Client: The target is DNA primase from Mucilaginibacter, possibly a single domain of it: MSSINTNVSSVQINADLVKIVSGYVLLQESRNVLKGNCPFHQDNAASFMVAPAKNIFKCFGCGKEGGPVEFMVLIKNRNITKIQ

The starting nanobody, numbered sequentially along its chain, is: QVQLQESGGGLVQAGGSLRLSCAASGNSSNILNYGWYRQAPGKERELVAGILTLGGTTYADSVKGRFTISRDNAKNTVYLQMNSLKPEDTAVYYCAVLARSPGGGGGVRMYWGQGTQVTVSS

Co-folded model of the target and the binder:
């Protein structure tokens, strides 16, 4: 059972970034990281990396980085922009 | 611990169709993505199509509009429907999955099938 409570930041810190990102980005193994096309900019060079051991991402194309909280904010803004 | 069994490859004339299947077994509950890759002689392995956990799909530009990836979650099986085949589609096609390793250490690995030959004659 997940430990979701009224503190949204605490729940999101414990979230599994690899599983979340796998819903949006086709990831491939590359040594100790996972790589794919960045969902936040036009990327055909697999510039988006996830480090599973550290539970963080970084895109070497657009520079966006962070953990599950940062990814969720960025990916939700992408979807909201689509509405406008 | 994930085992992949591909089927459906073969020889087909240009313009024809094939349907590849990939059945996942073993500890398949930890699968995150499915993908089809191919490798032609003298070339590097390339992504052909992938399907995400939320159902979104992606395709190489060279196959868009001709190939369709789909998934049957009840059977842990992913398919590649290949239509309007061209001689340049000739390759060994590999099923691959991204999955968590057993043991709970957070490790994530690619697991690969043995490959199935697709040959498109002109």
């Amino acid at each position: 059972m997940s430990s979701i409570n009224t503190n949204v930041s605490s729940v999101q810190i414990n979230a599994d970034l690899v599983k979340i990102v796998s819903g949006y980005v086709l990831l491939q193994e590359s040594r100790n990281v996972l790589k794919g096309n960045c969902p936040f900019h036009q990327d055909n060079a697999a510039s988006f990396m996830v480090a599973p051991a550290k539970n963080i991402f970084k895109c070497f194309g657009c520079g966006k980085e962070g953990g599950p909280v940062e990814f969720m904010v960025l990916i939700k803004n992408r979807n909201i922009t689509k509405i406008q | 611990q994930v085992q992949l069994q591909e089927s459906g490859g073969g020889l087909v004339q240009a313009g024809g169709s094939l349907r590849l299947s990939c059945a996942a077994s073993g500890n398949s509950s930890n699968i995150l993505n499915y993908g089809w890759y191919r490798q032609a002689p003298g070339k590097e392995r390339e992504l052909v199509a992938g399907i995400l956990t939320l159902g979104g799909t992606t395709y190489a530009d060279s196959v868009k509009g001709r190939f369709t990836i789909s998934r049957d979650n009840a059977k842990n099986t992913v398919y590649l429907q290949m239509n309007s085949l061209k001689p340049e589609d000739t390759a060994v096609y590999y099923c691959a999955v991204l999955a968590r390793s057993p043991g709970g250490g957070g490790g994530v690995r690619m697991y690969w099938g043995q490959g199935t030959q697709v040959t498109v004659s002109s």

Consultant: Every structure and binding effect discussed here is computed rather than measured.

Client: What do Leu32Tyr, Leu98Ser and Gly106Thr do together in the binder?

Consultant: This mutant is predicted to diminish binding sharply, and it has no reliable pose. Leu98 in CDR3 rests against target Leu27 and Leu34, while Leu32 and Gly106 only graze the target. Serine may give up that hydrophobic contact, but the three effects cannot be separated.

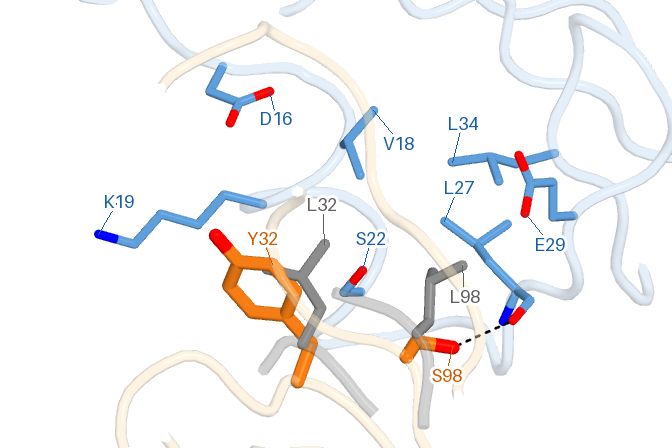
Leu32Tyr and Leu98Ser near target Lys19, Leu27 and Leu34, with old side chains gray, new ones orange and target residues blue. Each close-up shows one of several predicted models, with close polar atoms joined by dashes; a bond that most other predictions lack is treated as absent in the text.

Client: What about Leu52Tyr, Arg100Ser and Arg109Phe?

Consultant: They too are predicted to diminish binding greatly, leaving the pose uncertain. Leu52 in CDR2 lies along target Gly23 to Leu26. The CDR3 residues Arg100 and Arg109 form salt bridges with target Asp16 and Glu29, which neither replacement can make.

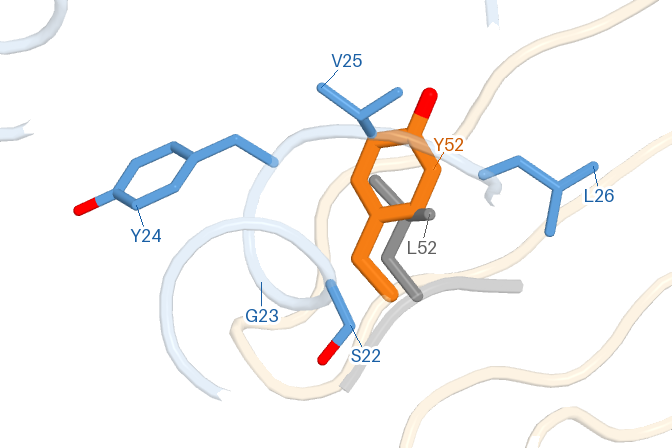
Leu52Tyr beside target Ser22 to Leu26.

Client: And Leu52Thr alone?

Consultant: That is predicted to boost binding. Threonine keeps contact with target Gly23, Tyr24 and Val25 and adds a hydrogen bond to the Gly23 backbone. Both it and binder Thr58 lose touch with target Leu26, so the new bond seems to outweigh some packing. This mutant becomes the template, the design that subsequent replacements build on.

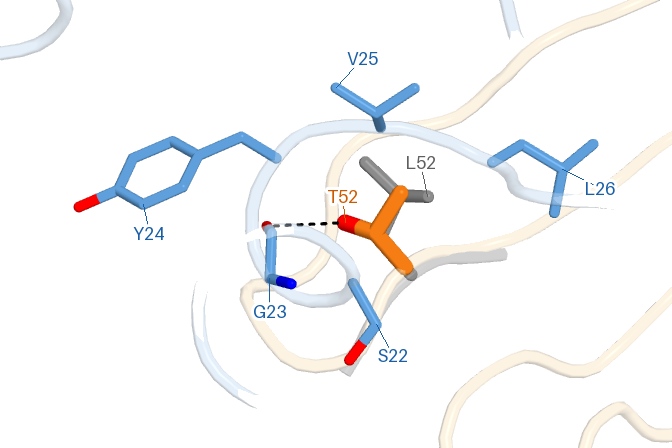
Leu52Thr beside target Ser22 to Leu26.

Client: How do Ile51Thr, Leu98Val and Val108Leu fare?

Consultant: Together they are predicted to diminish binding severely, with no dependable pose. Ile51 only brushes target Leu26, but Leu98 and Val108 both lean on target Leu34. Shortening one and lengthening the other may spoil their shared fit.

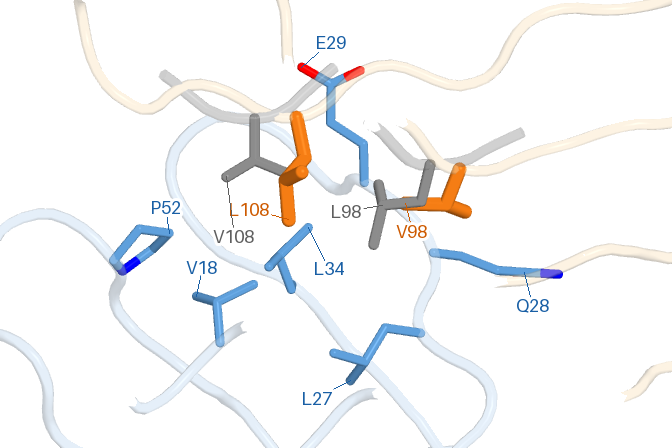
Val108Leu and Leu98Val near target Leu27, Leu34 and Pro52.

Client: What comes of Tyr34Asn, Thr53Ser and Pro102Thr?

Consultant: The trio is predicted to boost binding and becomes the template. The contacts do not explain why. Binder position 34 in CDR1 still just grazes target Leu26, and position 102 in CDR3 has no steady contact. Ser53 in CDR2 keeps threonine's hydrogen bonds to the backbone of target Ser22 and Gly23. No single replacement can take the credit.

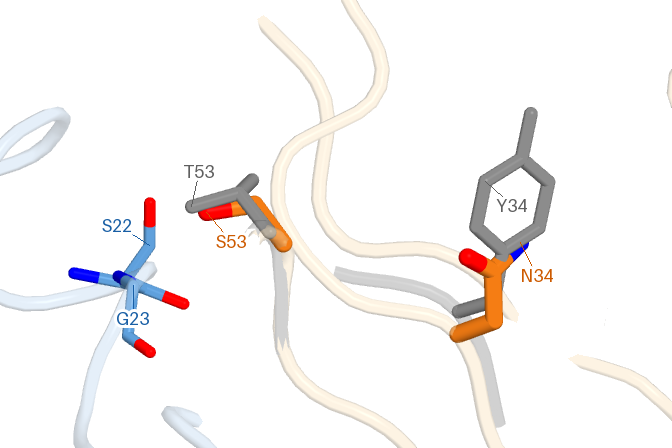
Thr53Ser and Tyr34Asn, with target Ser22 and Gly23.

Client: Suppose we combine Leu32Pro, Asn33Tyr and Thr52Ile?

Consultant: That is predicted to diminish binding markedly, and no clear pose emerges. In the template, Leu32 touches target Lys19, Asn33 in CDR1 hydrogen-bonds to the backbone of target Ser22 and Leu27, and Thr52 bonds to Gly23. The mutant probably disrupts these polar anchors, and proline may also distort CDR1.

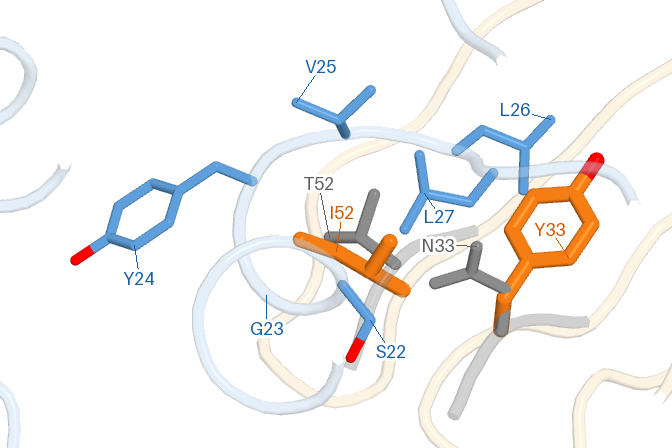
Thr52Ile and Asn33Tyr laid onto the template's pose, near target Ser22 to Leu27.

Client: Does Val108Thr matter?

Consultant: It is predicted to leave binding about the same. Valine here touches target Val18 and Leu34. Threonine, similar in shape, keeps only Leu34, while binder Thr58 regains target Leu26. The site appears to tolerate a hydroxyl, but the template keeps valine.

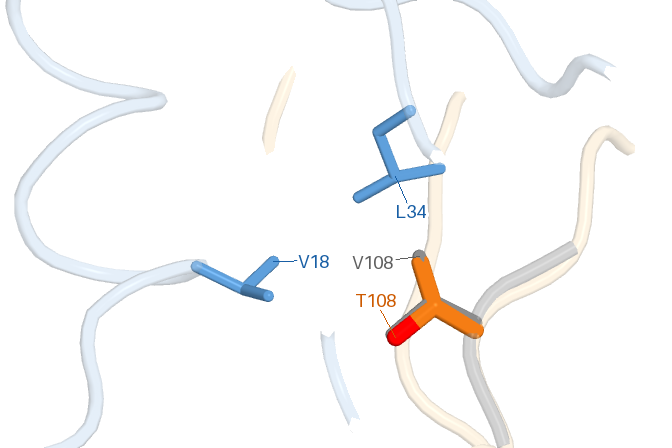
Val108Thr with target Val18 and Leu34.

Client: What happens with Gly50Ser?

Consultant: It is predicted to diminish binding substantially. Gly50 in CDR2 hardly reaches target Leu26, whereas serine presses against it. Glycine probably leaves room for that leucine, and a polar hydroxyl is a poor partner for it. More contact is not necessarily better.

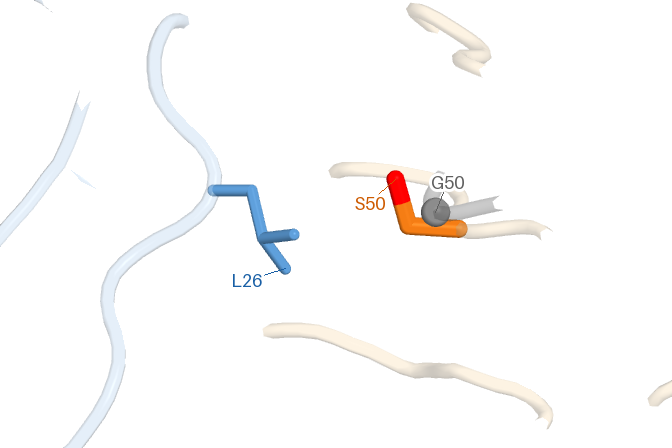
Gly50Ser next to target Leu26.

Client: And Leu98Phe?

Consultant: This one is also predicted to diminish binding steeply. The ring keeps contact with target Leu27 and Leu34 and reaches Gln28, but binder Met110 loses its backbone hydrogen bond to target Glu29. The extra bulk may push that part of CDR3 out of place.

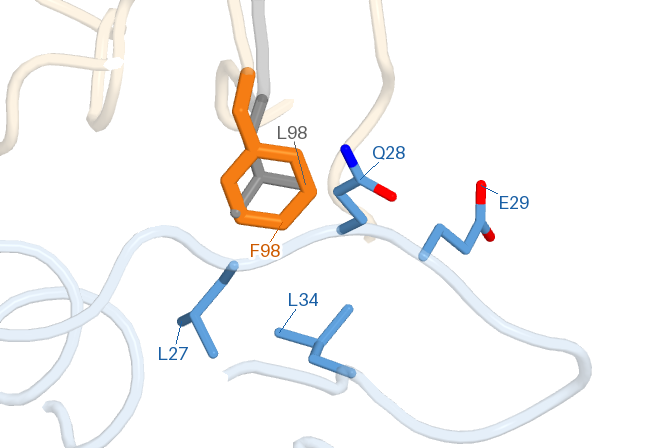
Leu98Phe among target Leu27, Gln28, Glu29 and Leu34.

Client: What does Thr52Tyr do?

Consultant: Tyrosine is predicted to diminish binding by a wide margin. It covers target Gly23 to Leu26, and binder Ser53 gains a hydrogen bond to target Ser22, but the bond from position 52 to Gly23 disappears. Broader packing seems a poor substitute for that short polar link.

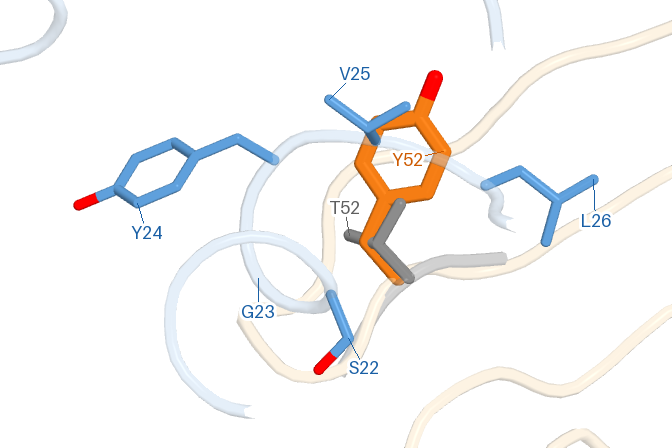
Thr52Tyr beside target Ser22 to Leu26.

Client: How about Leu54Arg?

Consultant: Binding is predicted to stay roughly level, so Leu54 remains. This CDR2 position lies against target Gly23 and Tyr24 with either residue. Arginine's long aliphatic stem can plausibly stand in for leucine.

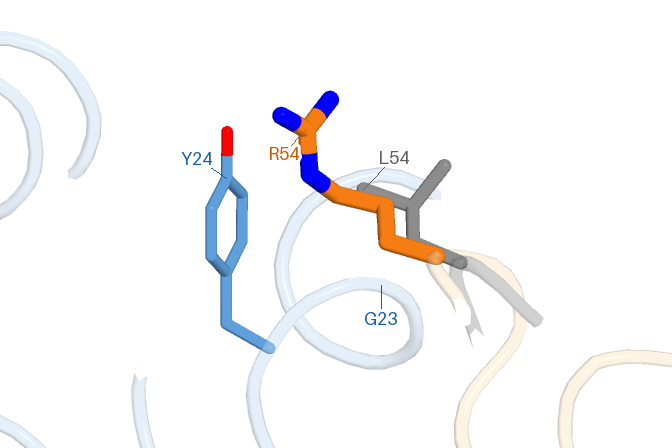
Leu54Arg against target Gly23 and Tyr24.

Client: What of Asn34Lys, Thr52Ile and Arg109Glu?

Consultant: The combination is predicted to diminish binding heavily. Lys34 still only grazes target Leu26. Ile52 packs more widely but cannot bond to Gly23, and Glu109 trades the salt bridge with target Glu29 for a like charge. Binder Asn33 also loses both backbone bonds, although Thr58 picks up Leu26. Any of these losses could contribute.

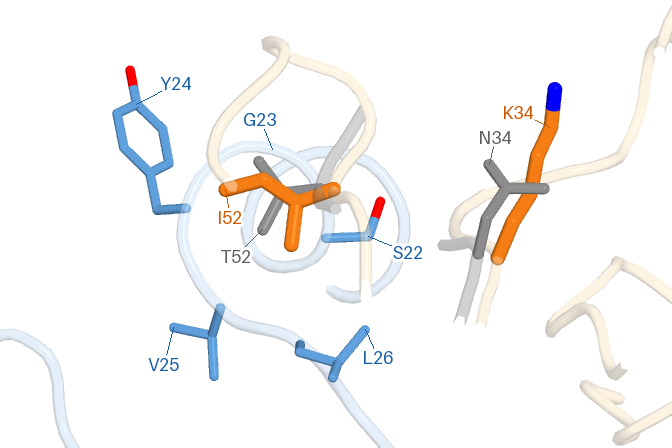
Thr52Ile and Asn34Lys, with target Ser22 to Leu26.

Client: And Leu32Met?

Consultant: It is predicted to make little difference, and the template stands. This CDR1 side chain shifts from target Lys19 to Val18 and Ser22 on the same helix, apparently an even trade.

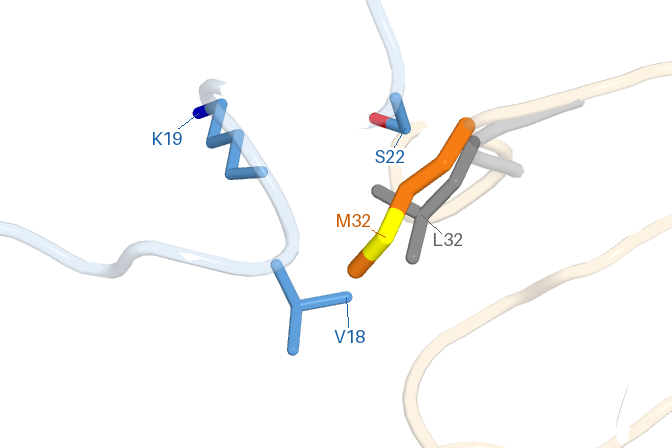
Leu32Met near target Val18, Lys19 and Ser22.

Client: What does Asn34Asp bring?

Consultant: Predicted binding is essentially unchanged, so Asn34 stays. Either residue merely skims target Leu26, which may be why the added charge is tolerated. Binder Asn33 gains contact with target Ser22, to no evident benefit.

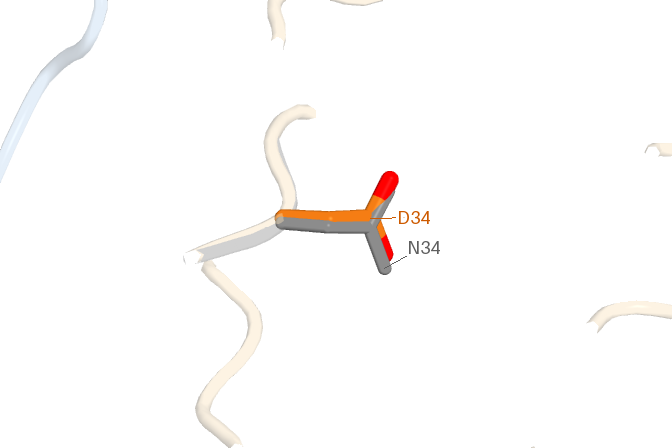
Asn34Asp, with no target residue close enough to be drawn.

Client: How does Leu32Gln fare?

Consultant: Glutamine is predicted to boost binding, and this mutant becomes the template. Gln32 gives up target Lys19 and has no steady contact of its own. However, binder Asn33 now packs against target Ser22 and adds a hydrogen bond to the Val25 backbone, while Thr58 meets Leu26. The gain seems indirect: a polar residue facing solvent may let Asn33 settle more closely.

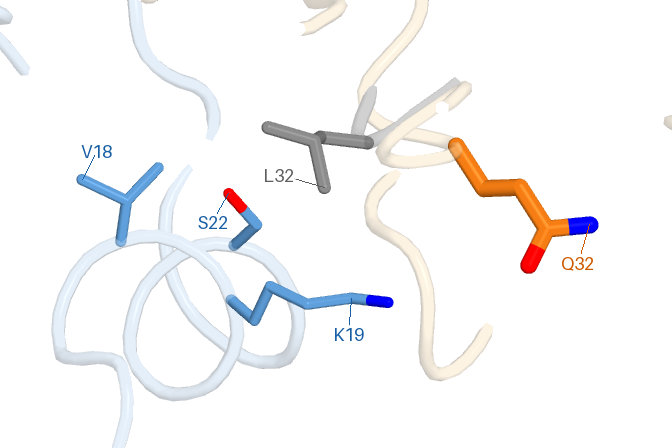
Leu32Gln near target Val18, Lys19 and Ser22.

Client: What about Asn33Arg, Gly50Glu and Ile51Leu?

Consultant: They are predicted to diminish binding drastically, with no trustworthy pose. Arginine is unlikely to reproduce Asn33's three bonds to the target backbone, and glutamate puts bulk and charge beside target Leu26, where even serine is unfavorable. Ile51 has only marginal contact with Leu26, and its share is unknown.

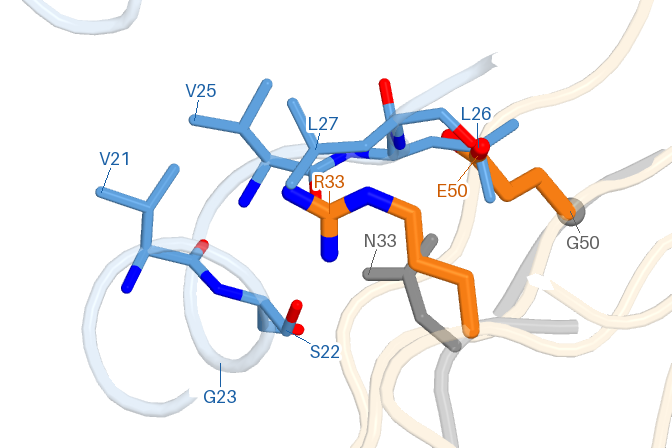
Asn33Arg and Gly50Glu laid onto the template's pose, near target Ser22, Val25, Leu26 and Leu27.

Client: And Thr52Gln?

Consultant: This replacement is predicted to diminish binding strongly. Glutamine hydrogen-bonds to the backbone of target Tyr24 instead of Gly23, its packing shifts toward Leu26, and binder Thr58 loses that leucine. Polarity alone seems insufficient here, and threonine's short reach probably matters too.

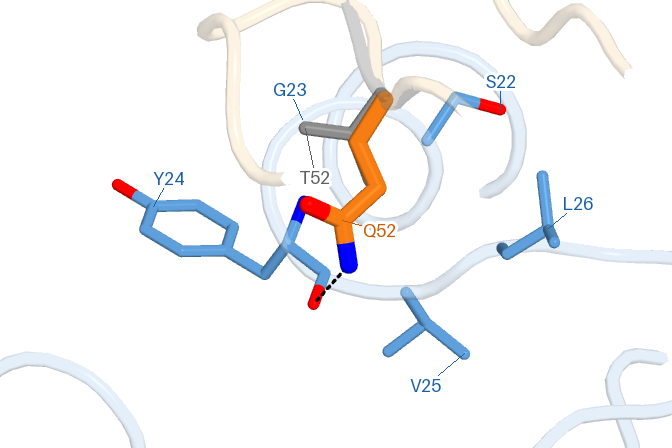
Thr52Gln beside target Ser22 to Leu26.

Client: What do Asn33Tyr, Gly50Phe and Ser53Thr give?

Consultant: They are predicted to diminish binding greatly, and the pose is unresolved. One ring replaces the amide that grips the target backbone, and another probably crowds target Leu26. Threonine at 53 makes the same bonds as serine in earlier designs, so it is the least likely cause.

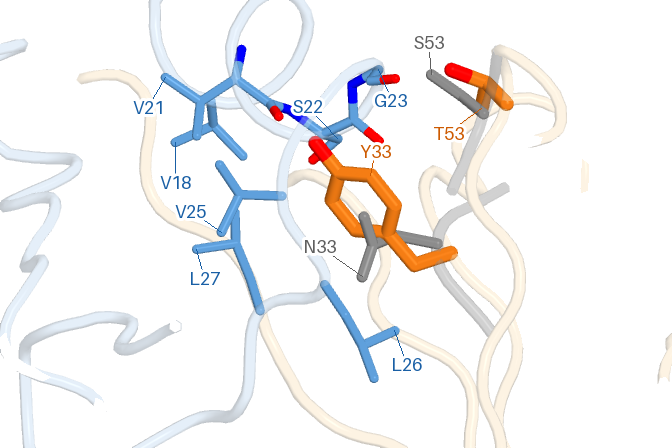
Asn33Tyr and Ser53Thr laid onto the template's pose, near target Ser22, Gly23 and Val25 to Leu27.

Client: Which design is best overall?

Consultant: The template carrying Leu32Gln, Tyr34Asn, Leu52Thr, Thr53Ser and Pro102Thr. Together these are predicted to boost binding greatly over the start, with a confidently modelled interface.

Its sequence is: QVQLQESGGGLVQAGGSLRLSCAASGNSSNIQNNGWYRQAPGKERELVAGITSLGGTTYADSVKGRFTISRDNAKNTVYLQMNSLKPEDTAVYYCAVLARSTGGGGGVRMYWGQGTQVTVSS

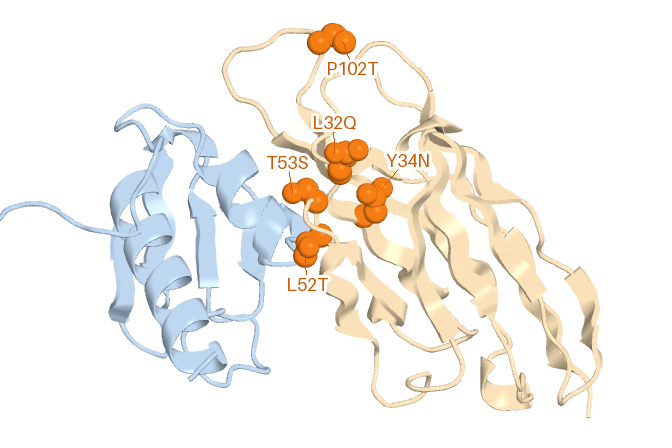
The whole final complex, with the target pale blue, the binder pale orange and side chains that differ from the start as orange spheres.

Client: So what does this target want from a binder?

Consultant: The predictions favor compact polar side chains that hydrogen-bond to the target backbone from Ser22 to Leu27, where a helix ends and a loop follows. Binder Asn33, Thr52 and Ser53 fill that role, and glutamine at 32 appears to help Asn33.

Around those bonds they favor fitted packing. Binder Gly50 leaves space for target Leu26, which framework Leu47 and CDR2 Thr58 touch. Leu98 suits target Leu27 and Leu34, with Val108 alongside, and framework Tyr37 meets target Gln28. Arg100 and Arg109 pair with target Asp16 and Glu29, and the Met110 backbone also bonds to Glu29. Keeping both arginines is prudent, though neither is changed alone. There is some freedom at binder positions 34, 54 and 108.

The predictions argue against a side chain at 50, longer residues in place of Thr52 and an aromatic ring at 98. Less directly, they argue against bulky replacements for Asn33 and a negative charge facing target Glu29.